Q: The target is the PetE protein from Bradyrhizobium, possibly just one domain of it, and the binder is a 66-residue helical minibinder.

Target sequence: MKLSLFFLASATTLGLCCDPVSAKTVSISIMSGPFRFEPQSVDANPGDTITWTNTTNTQHTISPDQDGAFPEKDPIESKETYSITVPANVGPLPYHCNFHPMNATINVVKP

Starting binder sequence: DIEKINSEMLKELQKAAKEGGPAAIREVYRRYVRRVKNSKDFSPKEKKKAIIWFKRMMKYFLRKLQ

Where do they meet?

A: The binder's first and third helices face a site made mostly of target loops: P34 and F35, T58 and Q59, D74, and the stretch from C97 to M102, with H96 on a strand. All structures and effects on binding here are computed, not measured.

Q: Each step is compared with the baseline, the best design so far, and substitutions are always in the binder. How does the Y60→N variant bind?

A: More weakly, by prediction. Y60, on the third helix, hydrogen-bonds to the target's D74 and rests against N98 and F99. With asparagine, no reliable binding arrangement emerges, perhaps because it is too short to do both jobs.

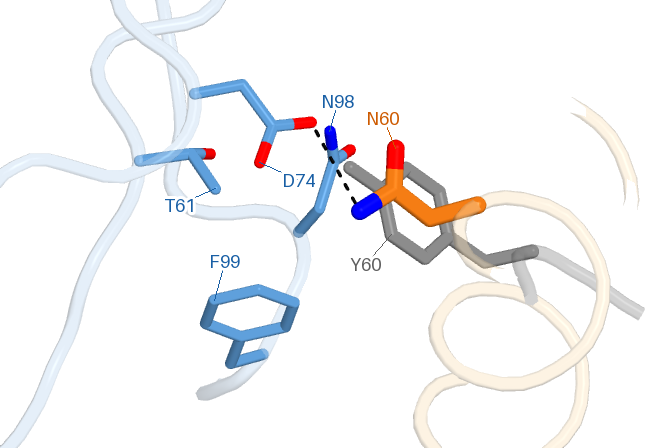
Y60→N with target T61, D74, N98 and F99, with the old side chain gray, the new one orange and target residues blue, as in all close-ups. Only one of the repeated predictions is pictured each time, with dashes for its possible hydrogen bonds; the description keeps to bonds found in a majority of the models.

Q: Would K45→A make it a poorer binder?

A: No, it is predicted to be about as good. Neither side chain at this third-helix position keeps in contact with the target. K45 stays.

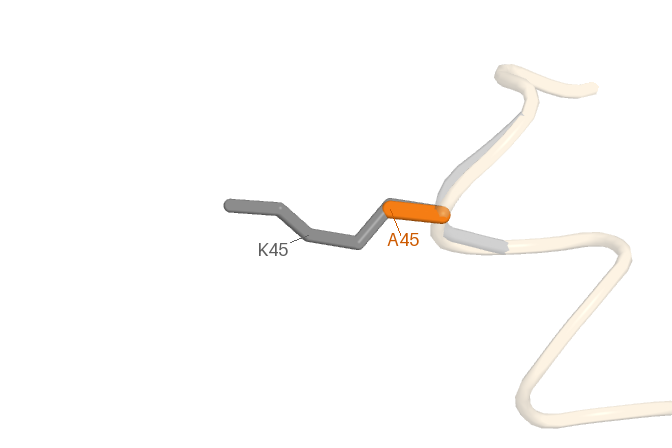
K45→A, with the old binder laid onto the new pose and no target residue close enough to draw.

Q: What is the expected effect of Q14→Y + W53→F + Y60→R?

A: It is expected to diminish binding greatly. Q14, on the first helix, hydrogen-bonds to the target's Q59. W53, on the third, hydrogen-bonds to the backbone of target F99 and lies against F99, H100 and P101. With both replaced along with Y60, the binder's placement becomes uncertain, and no single substitution can be blamed.

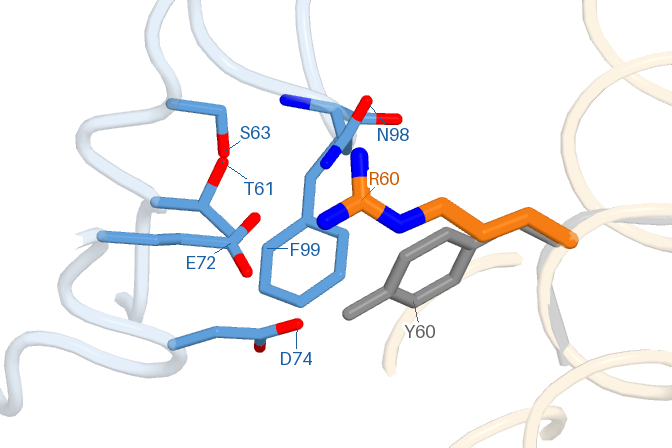
Y60→R laid onto the earlier pose, with target T61, S63, E72, D74, N98 and F99.

Q: Would S7→D bind more weakly or more strongly?

A: More strongly, the prediction says. S7, on the first helix, only grazes the target's F35 and H100. Aspartate sits against target T58 and hydrogen-bonds to it, while the binder's W53 gains contact with N98. A carboxylate is a good acceptor, which plausibly turns a loose contact into an anchor. D7 joins the baseline.

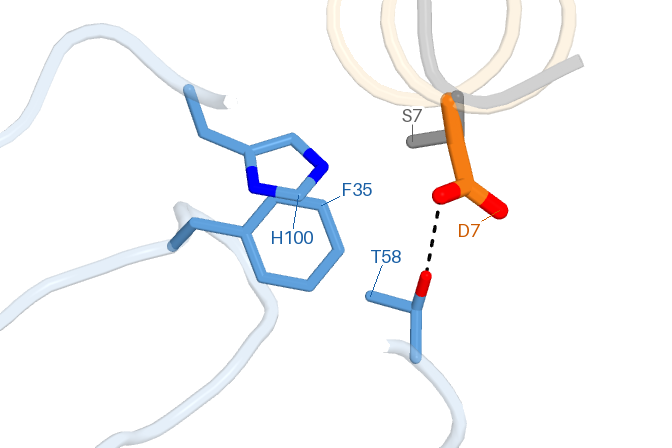
S7→D with target F35, T58 and H100.

Q: What verdict would you give Q14→D?

A: Unfavourable; predicted binding goes down. Glutamine hydrogen-bonds to the target's Q59, whereas the aspartate variant has no dependable pose. The shorter, charged side chain may not reach that partner.

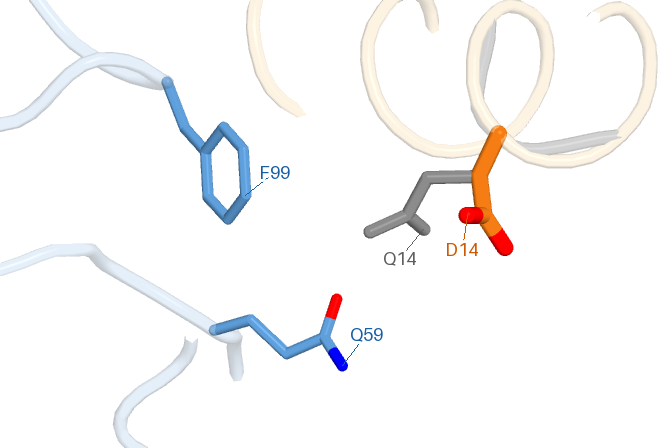
Q14→D laid onto the earlier pose, with target Q59 and F99.

Q: With W53→N, would the complex be more or less stable?

A: More stable, as modelled. Asparagine gives up tryptophan's packing against target N98 and F99, but keeps the hydrogen bond to the F99 backbone and the contacts with H100 and P101. A smaller donor may let the helix settle better against this loop. N53 is carried forward.

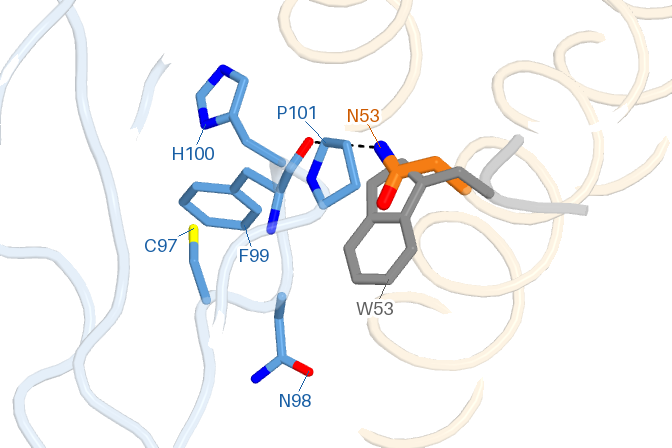
W53→N with target C97, N98, F99, H100 and P101.

Q: How does D7→M + K49→W + Y60→L compare with this baseline?

A: It is predicted to bind far more weakly, with no clear placement. D7, now hydrogen-bonded to the target's H100, and Y60, bonded to D74, both give way to side chains unsuited to those bonds. K49, on the third helix, has no lasting target contact to lose. This step cannot separate their effects.

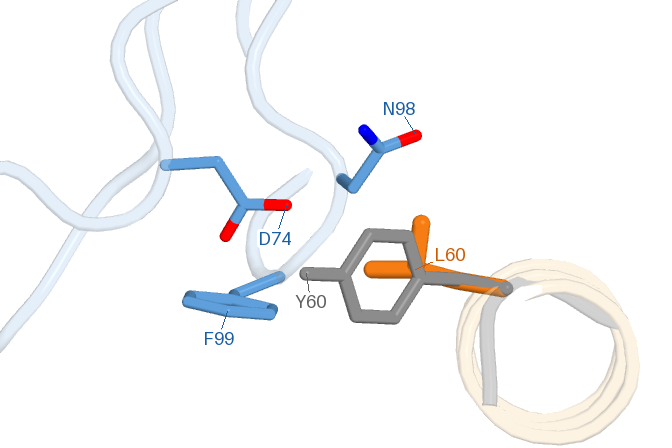
Y60→L laid onto the earlier pose, with target D74, N98 and F99.

Q: Suppose L10→Y were present. Would the binder be poorer?

A: Yes, much poorer by prediction. L10, on the first helix, packs against the target's F99, and with tyrosine no convincing complex forms. A larger, rigid ring probably crowds a spot that leucine fits.

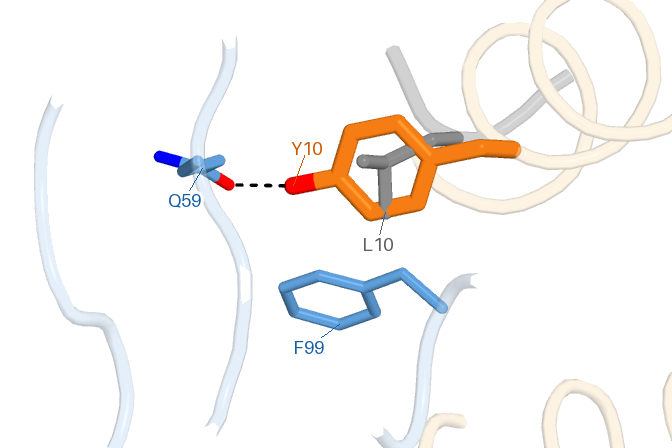
L10→Y with target Q59 and F99.

Q: What should N53→L do to binding?

A: It is expected to reduce it sharply, leaving the pose unresolved. Leucine is close to asparagine in size, but its side chain cannot hydrogen-bond to the target's F99 backbone. Both tryptophan and asparagine can, which suggests that the bond matters more here than bulk.

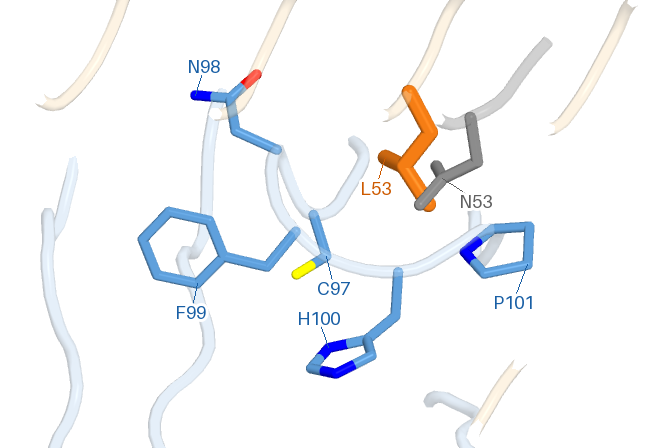
N53→L with target C97, N98, F99, H100 and P101.

Q: Is M57→Q weaker or stronger?

A: Much weaker, in the prediction. M57, on the third helix, lies against the target's F99. Glutamine keeps that contact and adds a hydrogen bond to the F99 backbone, so the contacts alone do not explain the loss. Burying a polar amide beside the ring may cost more than the bond returns.

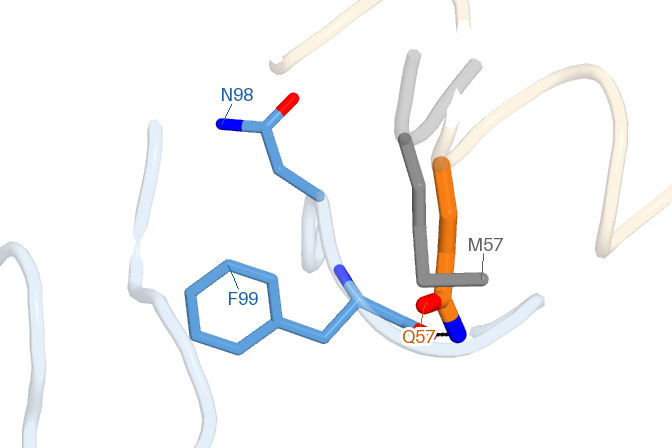
M57→Q with target N98 and F99.

Q: What is the verdict on K45→A in the present baseline?

A: Neutral; predicted binding is about flat. Again neither residue engages the target consistently, and lysine remains.

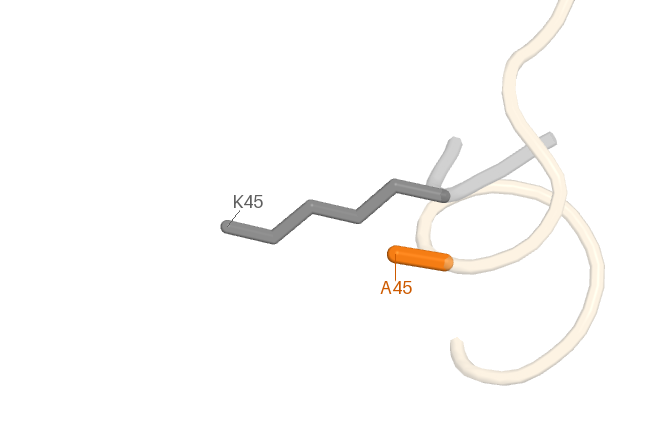
K45→A, with no target residue near enough to be shown.

Q: Would K64→R make the complex more or less stable?

A: Less stable, as computed. K64, near the end of the third helix, forms a salt bridge with the target's D74. Arginine keeps it and also pairs with E72, so the contacts leave the decline unexplained. An added salt bridge does not guarantee a gain.

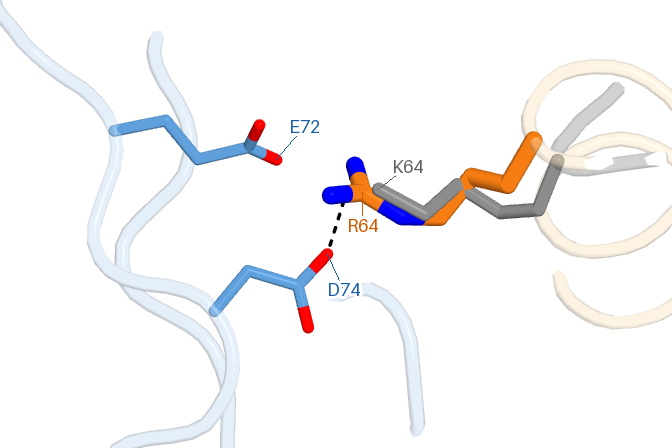
K64→R with target E72 and D74.

Q: How does N6→Y + L10→W + Q14→H bind?

A: Far more weakly, by prediction, and without a trustworthy pose. In the baseline these first-helix residues all touch the target: N6 hydrogen-bonds to the F99 backbone, L10 packs against F99, and Q14 bonds to Q59. Rings at all these positions may overcrowd the face, though their individual effects are unknown.

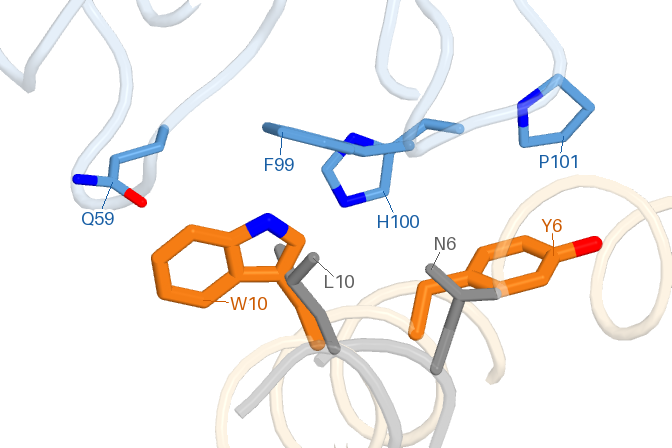
L10→W and N6→Y with target Q59, F99, H100 and P101.

Q: Would Y60→L alone give a poorer binder?

A: Yes, a far poorer one is predicted, with no settled placement. Tyrosine lies against target D74, N98 and F99 and hydrogen-bonds to D74. Since both polar asparagine and nonpolar leucine lose ground, the position seems to need the ring and its hydroxyl tip together.

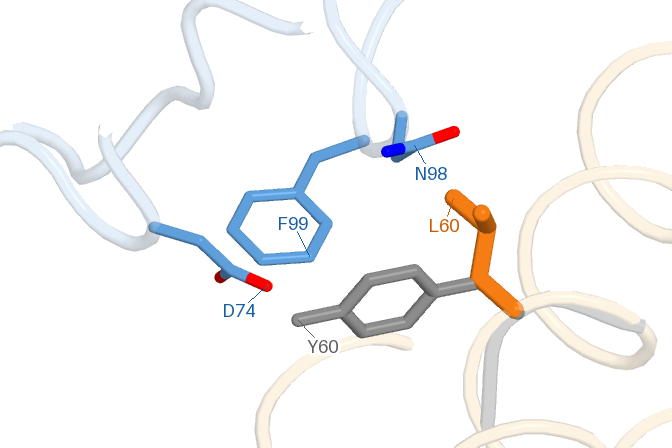
Y60→L laid onto the earlier pose, beside target D74, N98 and F99.

Q: What is expected of E3→D + N6→A + I52→K?

A: It is expected to enhance binding. At position 3, early in the first helix, aspartate keeps glutamate's packing against target F35 and its hydrogen bond to that backbone. A6 loses the bond to the F99 backbone and only brushes F99 and H100. Third-helix position 52 has no persistent target contact either way. Elsewhere, the binder's D7 regains its bond to T58 and its R56 comes against H96. The binder may seat itself better, but no one substitution earns the credit. All three enter the baseline.

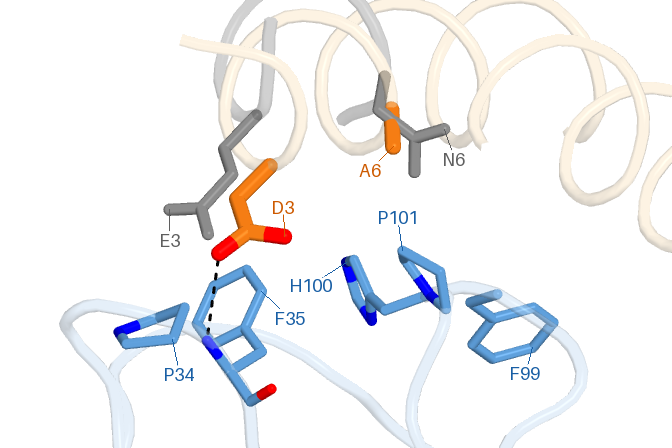
E3→D and N6→A with target P34, F35, F99, H100 and P101.

Q: Would K49→I bind more weakly or more strongly?

A: More strongly, by prediction. K49 now rests against the target's P101, and isoleucine does too. The partner is unchanged, but a branched nonpolar side chain probably suits the proline ring better than a flexible, charged one. I49 is kept.

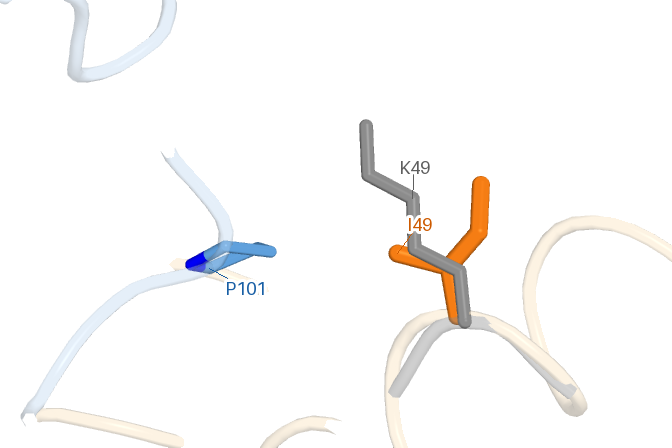
K49→I with target P101.

Q: What verdict would you give D3→V?

A: Very unfavourable; predicted binding drops steeply. Valine still touches the target's F35 but loses the hydrogen bond to its backbone. Glutamate and aspartate both make that bond, so packing alone appears insufficient.

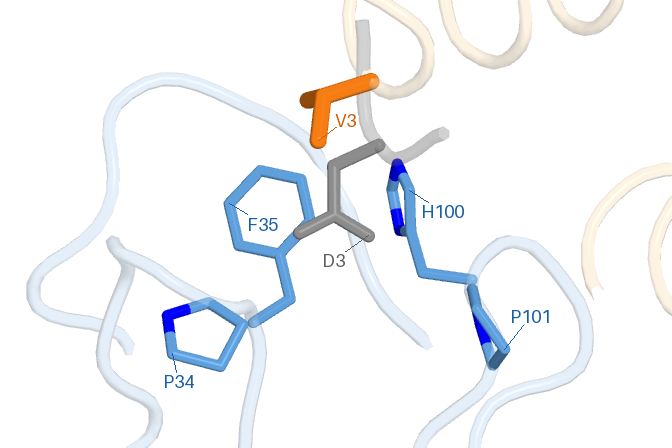
D3→V with target P34, F35, H100 and P101.

Q: Which design is best overall?

A: The one carrying E3→D + N6→A + S7→D + K49→I + I52→K + W53→N. It is predicted to bind far better than the start, with a confidently modelled interface.

Its sequence is: DIDKIADEMLKELQKAAKEGGPAAIREVYRRYVRRVKNSKDFSPKEKKIAIKNFKRMMKYFLRKLQ

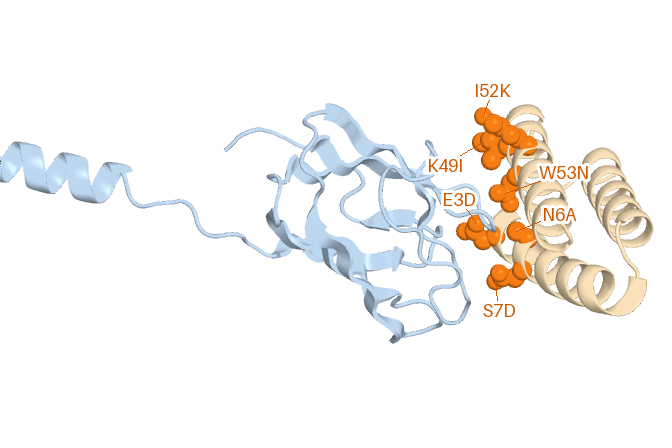
The whole final complex, with the target pale blue, the binder pale orange and side chains that differ from the start as orange spheres.

Q: What does this target want from a binder?

A: The predictions favour nonpolar packing around the target's F99 and P101, bordered by well-placed hydrogen bonds. The binder's L10, M57 and Y60 surround F99, while its I2 and I49 meet P101. Position 53 does best with a small polar side chain that bonds to the F99 backbone.

On the first helix, they favour an acidic residue at 3 for the target's F35 backbone, aspartate at 7 for T58 and H100, and glutamine at 14 for Q59. On the third, they favour tyrosine at 60 and lysine at 64 for the target's D74. The binder's R56 also contacts H96 and N98 and bonds to the C97 backbone, though no substitution tests it. Position 45 accepts lysine or alanine.

The predictions argue against an aromatic ring at 10, nonpolar replacements for the hydrogen-bonding residues at 3, 53 and 60, and shortening 14 or 60. They also disfavour glutamine at 57 and arginine at 64, even though each adds a polar contact.